The target is RutF, an NADH-FMN oxidoreductase of the flavin reductase (DIM6/NTAB) family from Coriobacteriales, or possibly one domain of it. Its binding site combines an exposed helix with neighboring strands and loops.

Target sequence: MAFHEVDAHELTLRPFDAFDRGWALLAAGDDAASNCMTISWGGLGTLWNKPVATAYVRQSRYTKQFLDGSDTFSVNLFDGTERPALGVLGKVSGRDGDKLAKTDLTQSLVDGTPVIDQARVILVCRKAYVGPLAPEGICDPEVEPRNYSGADAGNYHTMYVGYVEHVLVAD

Starting binder, a 77-residue minibinder: SYEEFLRLMVEDFVQSPEDLALLESLFAELEALKASGEASKAEIKAQESKIKRTINKAMERQEANGVRWNPEEFGDQ

The two are predicted to dock like this:
């Protein structure tokens, strides 16, 4: 037993550090087929009177099919302890096989949702909203040329908002 | 293999000549442990863990000096 559950309102973290500096693994699927990807974009907040986590995935990503095909996903935060591993995992596609198999990271299921055992905080989420970051909603003129041009022209992110059903903290 | 994974971490994320030299020394120690035929699984794992921590510290030093990696710019996931 490596985790204890806390109420989402009792969770203490530094959210900008947790995502931008520590990174995370976004995981989805089930015991038959799953995938994860390294993310640095994400958020925590309240929407529709419930705690939510937000993730962003380009439409081209292999992981997107697992997110779209599942009712749930997990956000796995590491407090910066696994940066090299997350870096390598972020450069390898699950299309080419089980990307975790060559690492020291392992996966378990929590209520049927894949989670990463080496995380420091695990958010198990139920999808509540899925929608594109549509170009007509982008107000900052620097966003399009920096993120959605060249080889990524038209390759916008989809926003996934999930109700946080479990908050698991490493012992 | 797990050593191959560690080498990918170095190749992709360690740029400092000082850290590269340190890591090459640590990998040489790992290879010596494996070649001896007398190292326990625990001793090999301890050396691998030391390499992993050293890589993590190298990334942290590089970030403090202005290097930044952006997972959104990584390849196909």
């Amino acid at each position: 037993m490596a985790f204890h559950e806390v109420d989402a309102h009792e969770l203490t973290l530094r959210p900008f550090d947790a995502f931008d500096r520590g990174w995370a693994l976004l995981a989805a699927g089930d015991d038959a087929a799953s995938n994860c990807m390294t993310i640095s974009w994400g958020g925590l907040g309240t929407l529709w009177n419930k705690p939510v986590a937000t993730a962003y995935v380009r439409q081209s990503r292999y992981t997107k099919q697992f997110l779209d095909g599942s009712d749930t996903f997990s956000v796995n935060l590491f407090d910066g302890t696994e940066r090299p591993a997350l870096g390598v995992l972020g450069k390898v596609s699950g299309r080419d096989g089980d990307k975790l198999a060559k690492t020291d990271l392992t996966q378990s299921l929590v209520d049927g949702t894949p989670v990463i055992d080496q995380a420091r905080v695990i958010l198990v989420c139920r999808k509540a909203y899925v929608g594109p970051l549509a170009p007509e909603g982008i107000c900052d003129p620097e966003v399009e040329p920096r993120n959605y041009s060249g080889a990524d022209a038209g390759n916008y992110h989809t926003m996934y908002v999930g109700y946080v059903e479990h908050v698991l903290v490493a012992d | 293999s797990y050593e191959e994974f560690l080498r990918l971490m170095v190749e992709d994320f360690v740029q400092s000549p000082e850290d590269l030299a340190l890591l090459e020394s640590l990998f040489a120690e790992l290879e010596a442990l494996k070649a001896s035929g007398e190292a326990s699984k625990a001793e090999i794992k301890a050396q691998e863990s030391k390499i992993k921590r050293t890589i993590n510290k190298a990334m942290e030093r590089q970030e403090a000096n202005g290097v930044r990696w952006n997972p959104e710019e990584f390849g196909d996931q």

All structures and binding effects here were computed, not measured. Initially, binder helices 1 and 3 met the target helix around P84, A85, G87 and V88, while the binder's C-terminal loop ran across target W23, S40 and W41. Each candidate was compared with its parent, the best design up to that point.

The first candidate carried M59K in binder helix 3 and was predicted to impair binding severely. Methionine had rested against target R83 and P84, whereas the lysine version could not be placed on the target with confidence. A positive charge probably suited neither the nonpolar proline nor the nearby arginine. The starting design remained the parent.

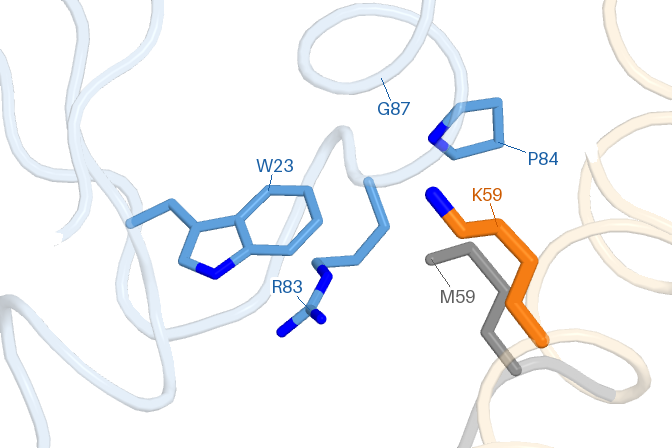
M59K near target W23, R83, P84 and G87, with the old side chain in gray, the new one in orange and target residues in blue. Each close-up shows one of several predicted models, with close polar atoms joined by dashes; some don't hold up in repeat predictions, and the text doesn't count them.

F5S, in helix 1, was predicted to improve binding. Phenylalanine had touched target A85, V88 and T103; serine gave these up and hydrogen bonded to the backbone of target K102. Binder K52 also gained contact with target P84, though binder F13 lost target V88. A small polar group may fit this edge better than a bulky ring. This candidate became the parent.

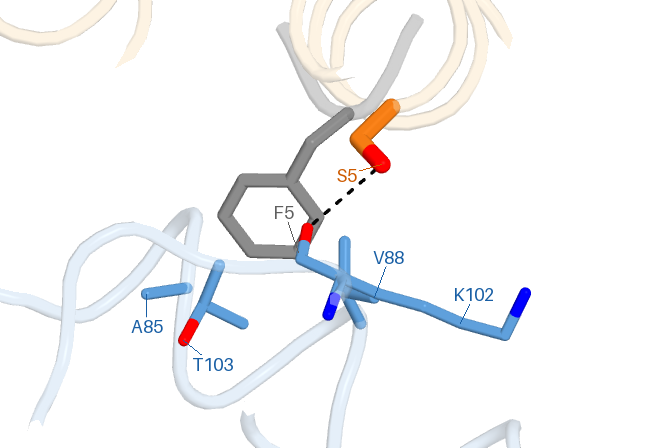
F5S with target A85, V88, K102 and T103.

With K52M in helix 3, predicted binding was essentially unchanged. Lysine had formed salt bridges with target E82 and D104, while methionine kept the contact with target P84 and added A85. Nonpolar contact may have offset the lost charge pairing. The edit was not kept.

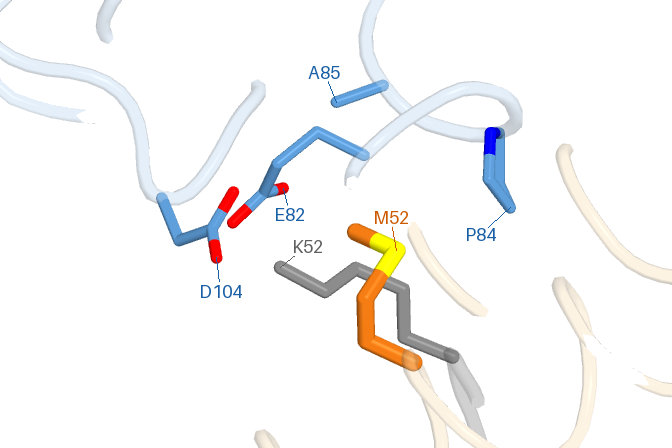
K52M with target E82, P84, A85 and D104.

N56Y, one turn along that helix, was expected to give a much weaker binder. Both side chains touched target P84, but only asparagine hydrogen bonded to the backbone of target G80. Tyrosine was probably too bulky for a spot suited to a short polar group, and it was dropped.

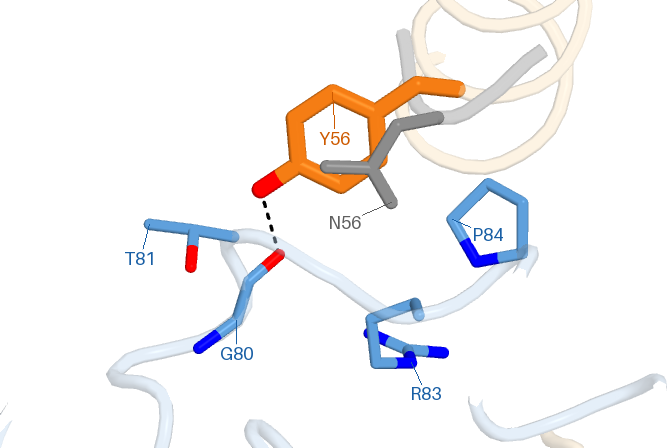
N56Y with target G80, T81, R83 and P84.

The predicted effect of D76S, in the C-terminal loop, was neutral. In the parent, aspartate only grazed target S60 and R61, and serine just brushed R61, so little seemed to be at stake. Nearby, binder E72 traded its hydrogen bond to target H157 for bonds to the backbone of target S40 and W41. The parent stayed.

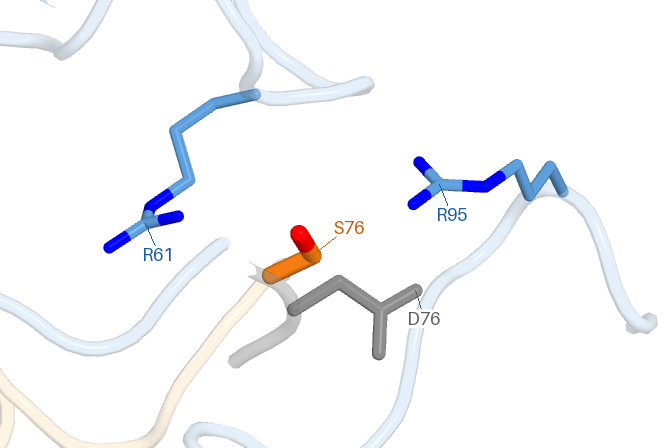
D76S with target R61 and R95.

The next candidate, E72Y in the same loop, was expected to reduce affinity. Tyrosine preserved the contact with target W41 but lost the hydrogen bond to target H157 and the main-chain bond to target R61. An aromatic ring apparently could not replace glutamate in this polar, partly basic region, and the edit was discarded.

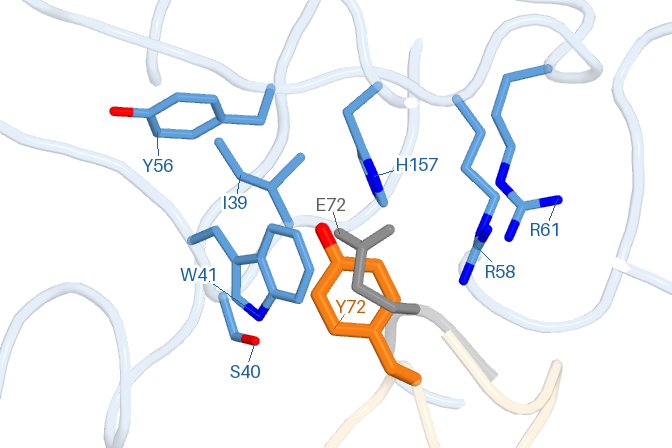
E72Y with target I39, S40, W41, Y56, R58, R61 and H157.

For the loop edit F74Y, the predicted effect was negative. Phenylalanine had lain against target W23, G90 and K91, but tyrosine retained only K91. The added hydroxyl may have pushed the ring out of a snug nonpolar seat, so phenylalanine stayed.

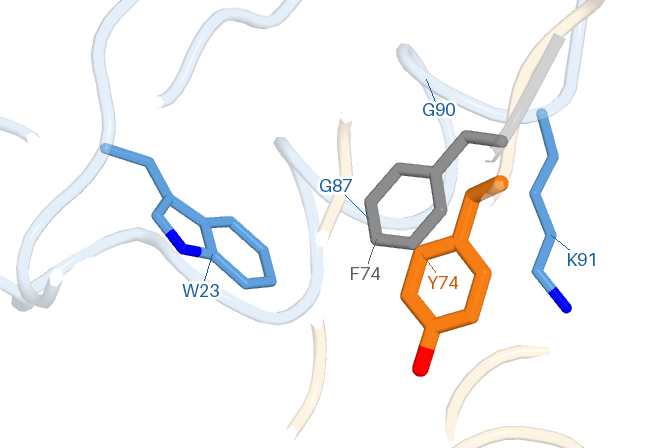
F74Y with target W23, G87, G90 and K91.

Q77N, at the binder's C-terminus, left expected affinity about the same. Glutamine had no consistent target contact in this parent, and the shorter asparagine touched target S93. A contact made by a probably mobile chain end may be worth little. The edit was not carried forward.

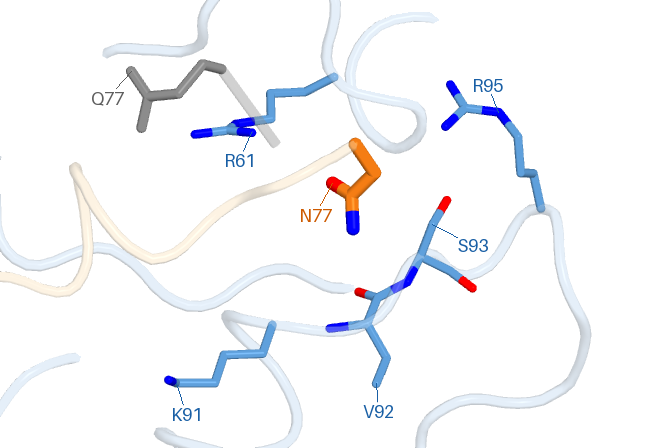
Q77N with target R61, K91, V92, S93 and R95, the old binder overlaid on the new pose.

Back in helix 1, D12M was expected to enhance affinity. Aspartate had touched only target K91, while methionine also reached G87. Binder L8 gained contact with target V88, and binder F13 with target W23 and P84, although binder N56 lost its bond to target G80. The flexible nonpolar chain plausibly covered the surface exposed at the glycine and helped its neighbors settle. This became the new parent, carrying F5S and D12M.

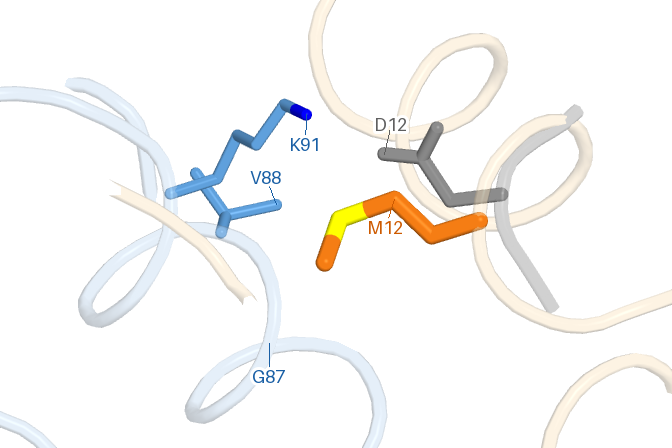
D12M with target G87, V88 and K91.

Reversing a charge in helix 3 with E48R made no real difference to predicted binding. Neither side chain held a lasting contact with the target, which suggests that the position lay outside the interface despite small shifts elsewhere. The parent was retained.

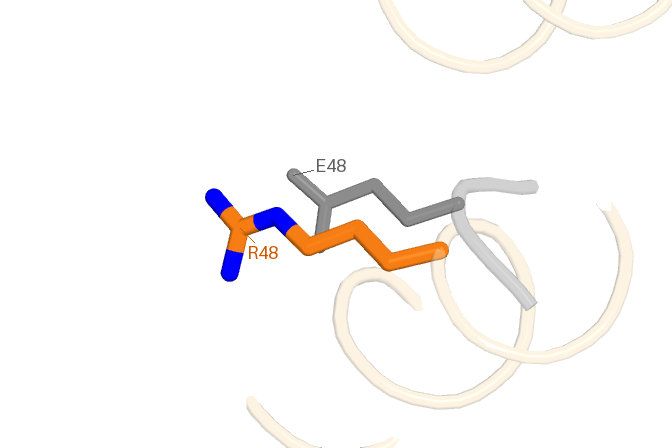
E48R, with no target residue close enough to be drawn.

The candidate with L8R in helix 1 was expected to be a weaker binder. Leucine had leaned on target V88, but arginine found no stable partner, and the backbone hydrogen bond between binder G75 and target G90 disappeared too. A long charged chain was probably a poor match for the valine, and it was rejected.

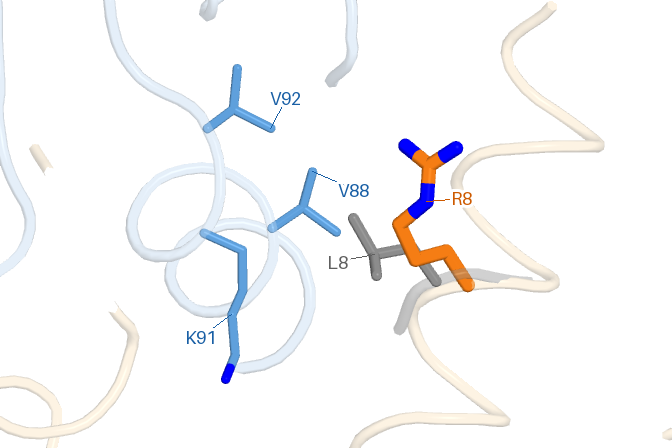
L8R with target V88, K91 and V92.

E63Q, in helix 3, was predicted to leave binding much as it was. The salt bridge to target R83 gave way to hydrogen bonds with R83 and the backbone of target R21, while helix 1 lost some nonpolar contacts. These changes may have balanced out, and glutamate stayed.

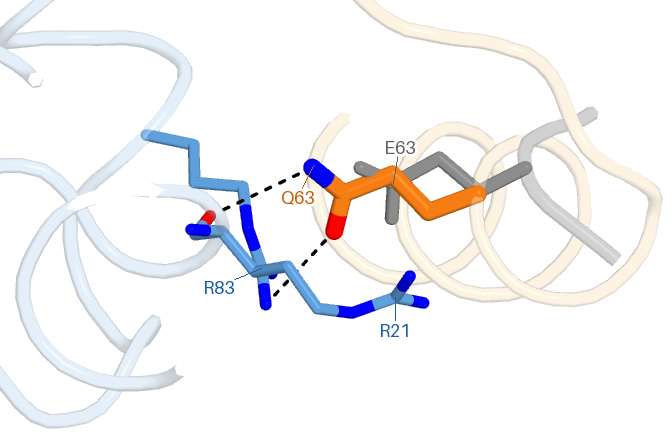
E63Q with target R21 and R83.

For F13Y in helix 1, the predicted effect was strongly negative. Tyrosine kept the contacts with target W23, P84 and G87 and even added hydrogen bonds to the backbone of target R83 and G87, so the local contacts did not explain the result. Farther away, binder E72 lost its links to target R58, R61 and H157. Accommodating the hydroxyl may have shifted the binder at the loop's expense. The edit was dropped.

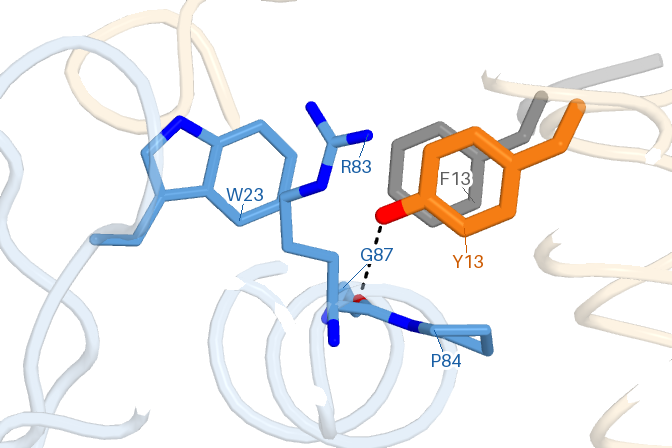
F13Y with target W23, R83, P84 and G87.

M59H, in helix 3, was expected to reduce affinity sharply. In this parent, methionine touched target W23, R83 and P84; histidine lost W23, and binder E72 lost its main-chain bond to target R61. Taken with the lysine result, this suggested a need for a flexible nonpolar side chain here, and methionine was kept.

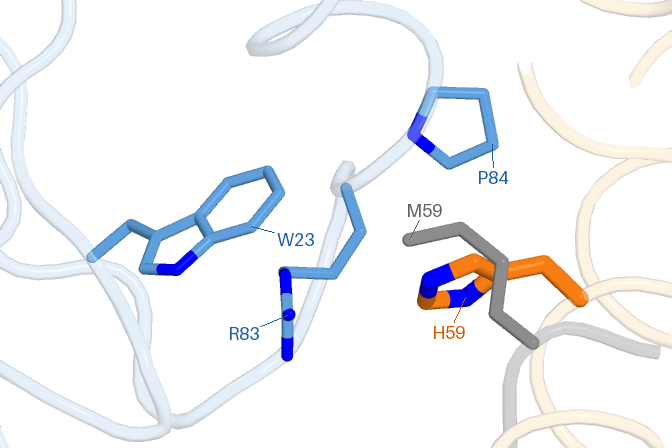
M59H with target W23, R83 and P84.

I55V, also in helix 3, was predicted to improve binding. Valine touched target P84 as isoleucine had, and neighboring binder N56 regained its hydrogen bond to the backbone of target G80. Removing a methylene group may have let the helix sit more comfortably. The edit was kept.

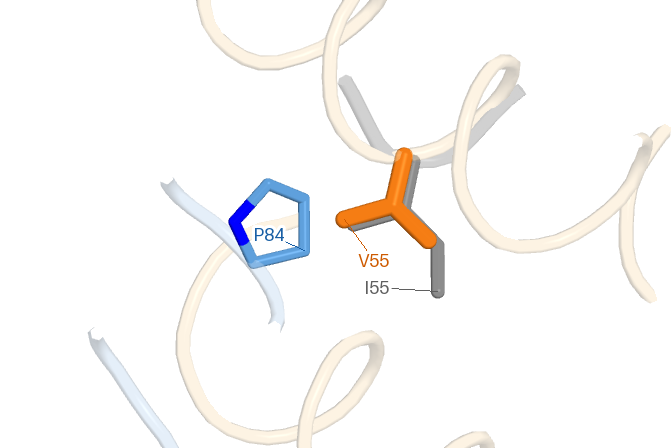
I55V with target P84.

The best design overall therefore combined F5S, D12M and I55V. It had a confidently modelled interface and was expected to be a much stronger binder than the starting design.

Final sequence: SYEESLRLMVEMFVQSPEDLALLESLFAELEALKASGEASKAEIKAQESKIKRTVNKAMERQEANGVRWNPEEFGDQ

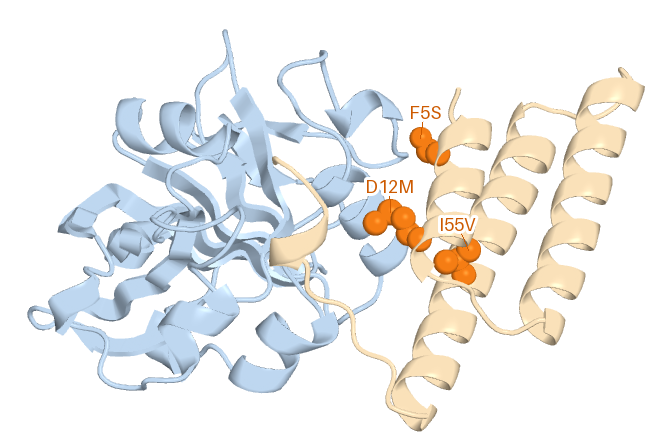
The final complex, with the target in pale blue, the binder in pale orange and side chains that differ from the start as orange spheres.

For this target, the predictions favor nonpolar coverage of W23 and the helix face from P84 to K91. On the binder, that means leucine at 8, methionine at 9, 12 and 59, phenylalanine at 13 and 74, and a compact valine at 55, with W69 and P71 also covering target W23. Around that core, they favor serine at binder position 5 and asparagine at 56, reaching the backbone of target K102 and G80 respectively, and glutamate at 72 facing target R61 and H157. Binder positions 48, 52, 63, 76 and 77 tolerated the substitutions tried, even where salt bridges were lost. The predictions argue against arginine at binder position 8, lysine or histidine at 59, a bulky ring at 56 or 72, and a hydroxyl on either core phenylalanine, even one that makes new hydrogen bonds.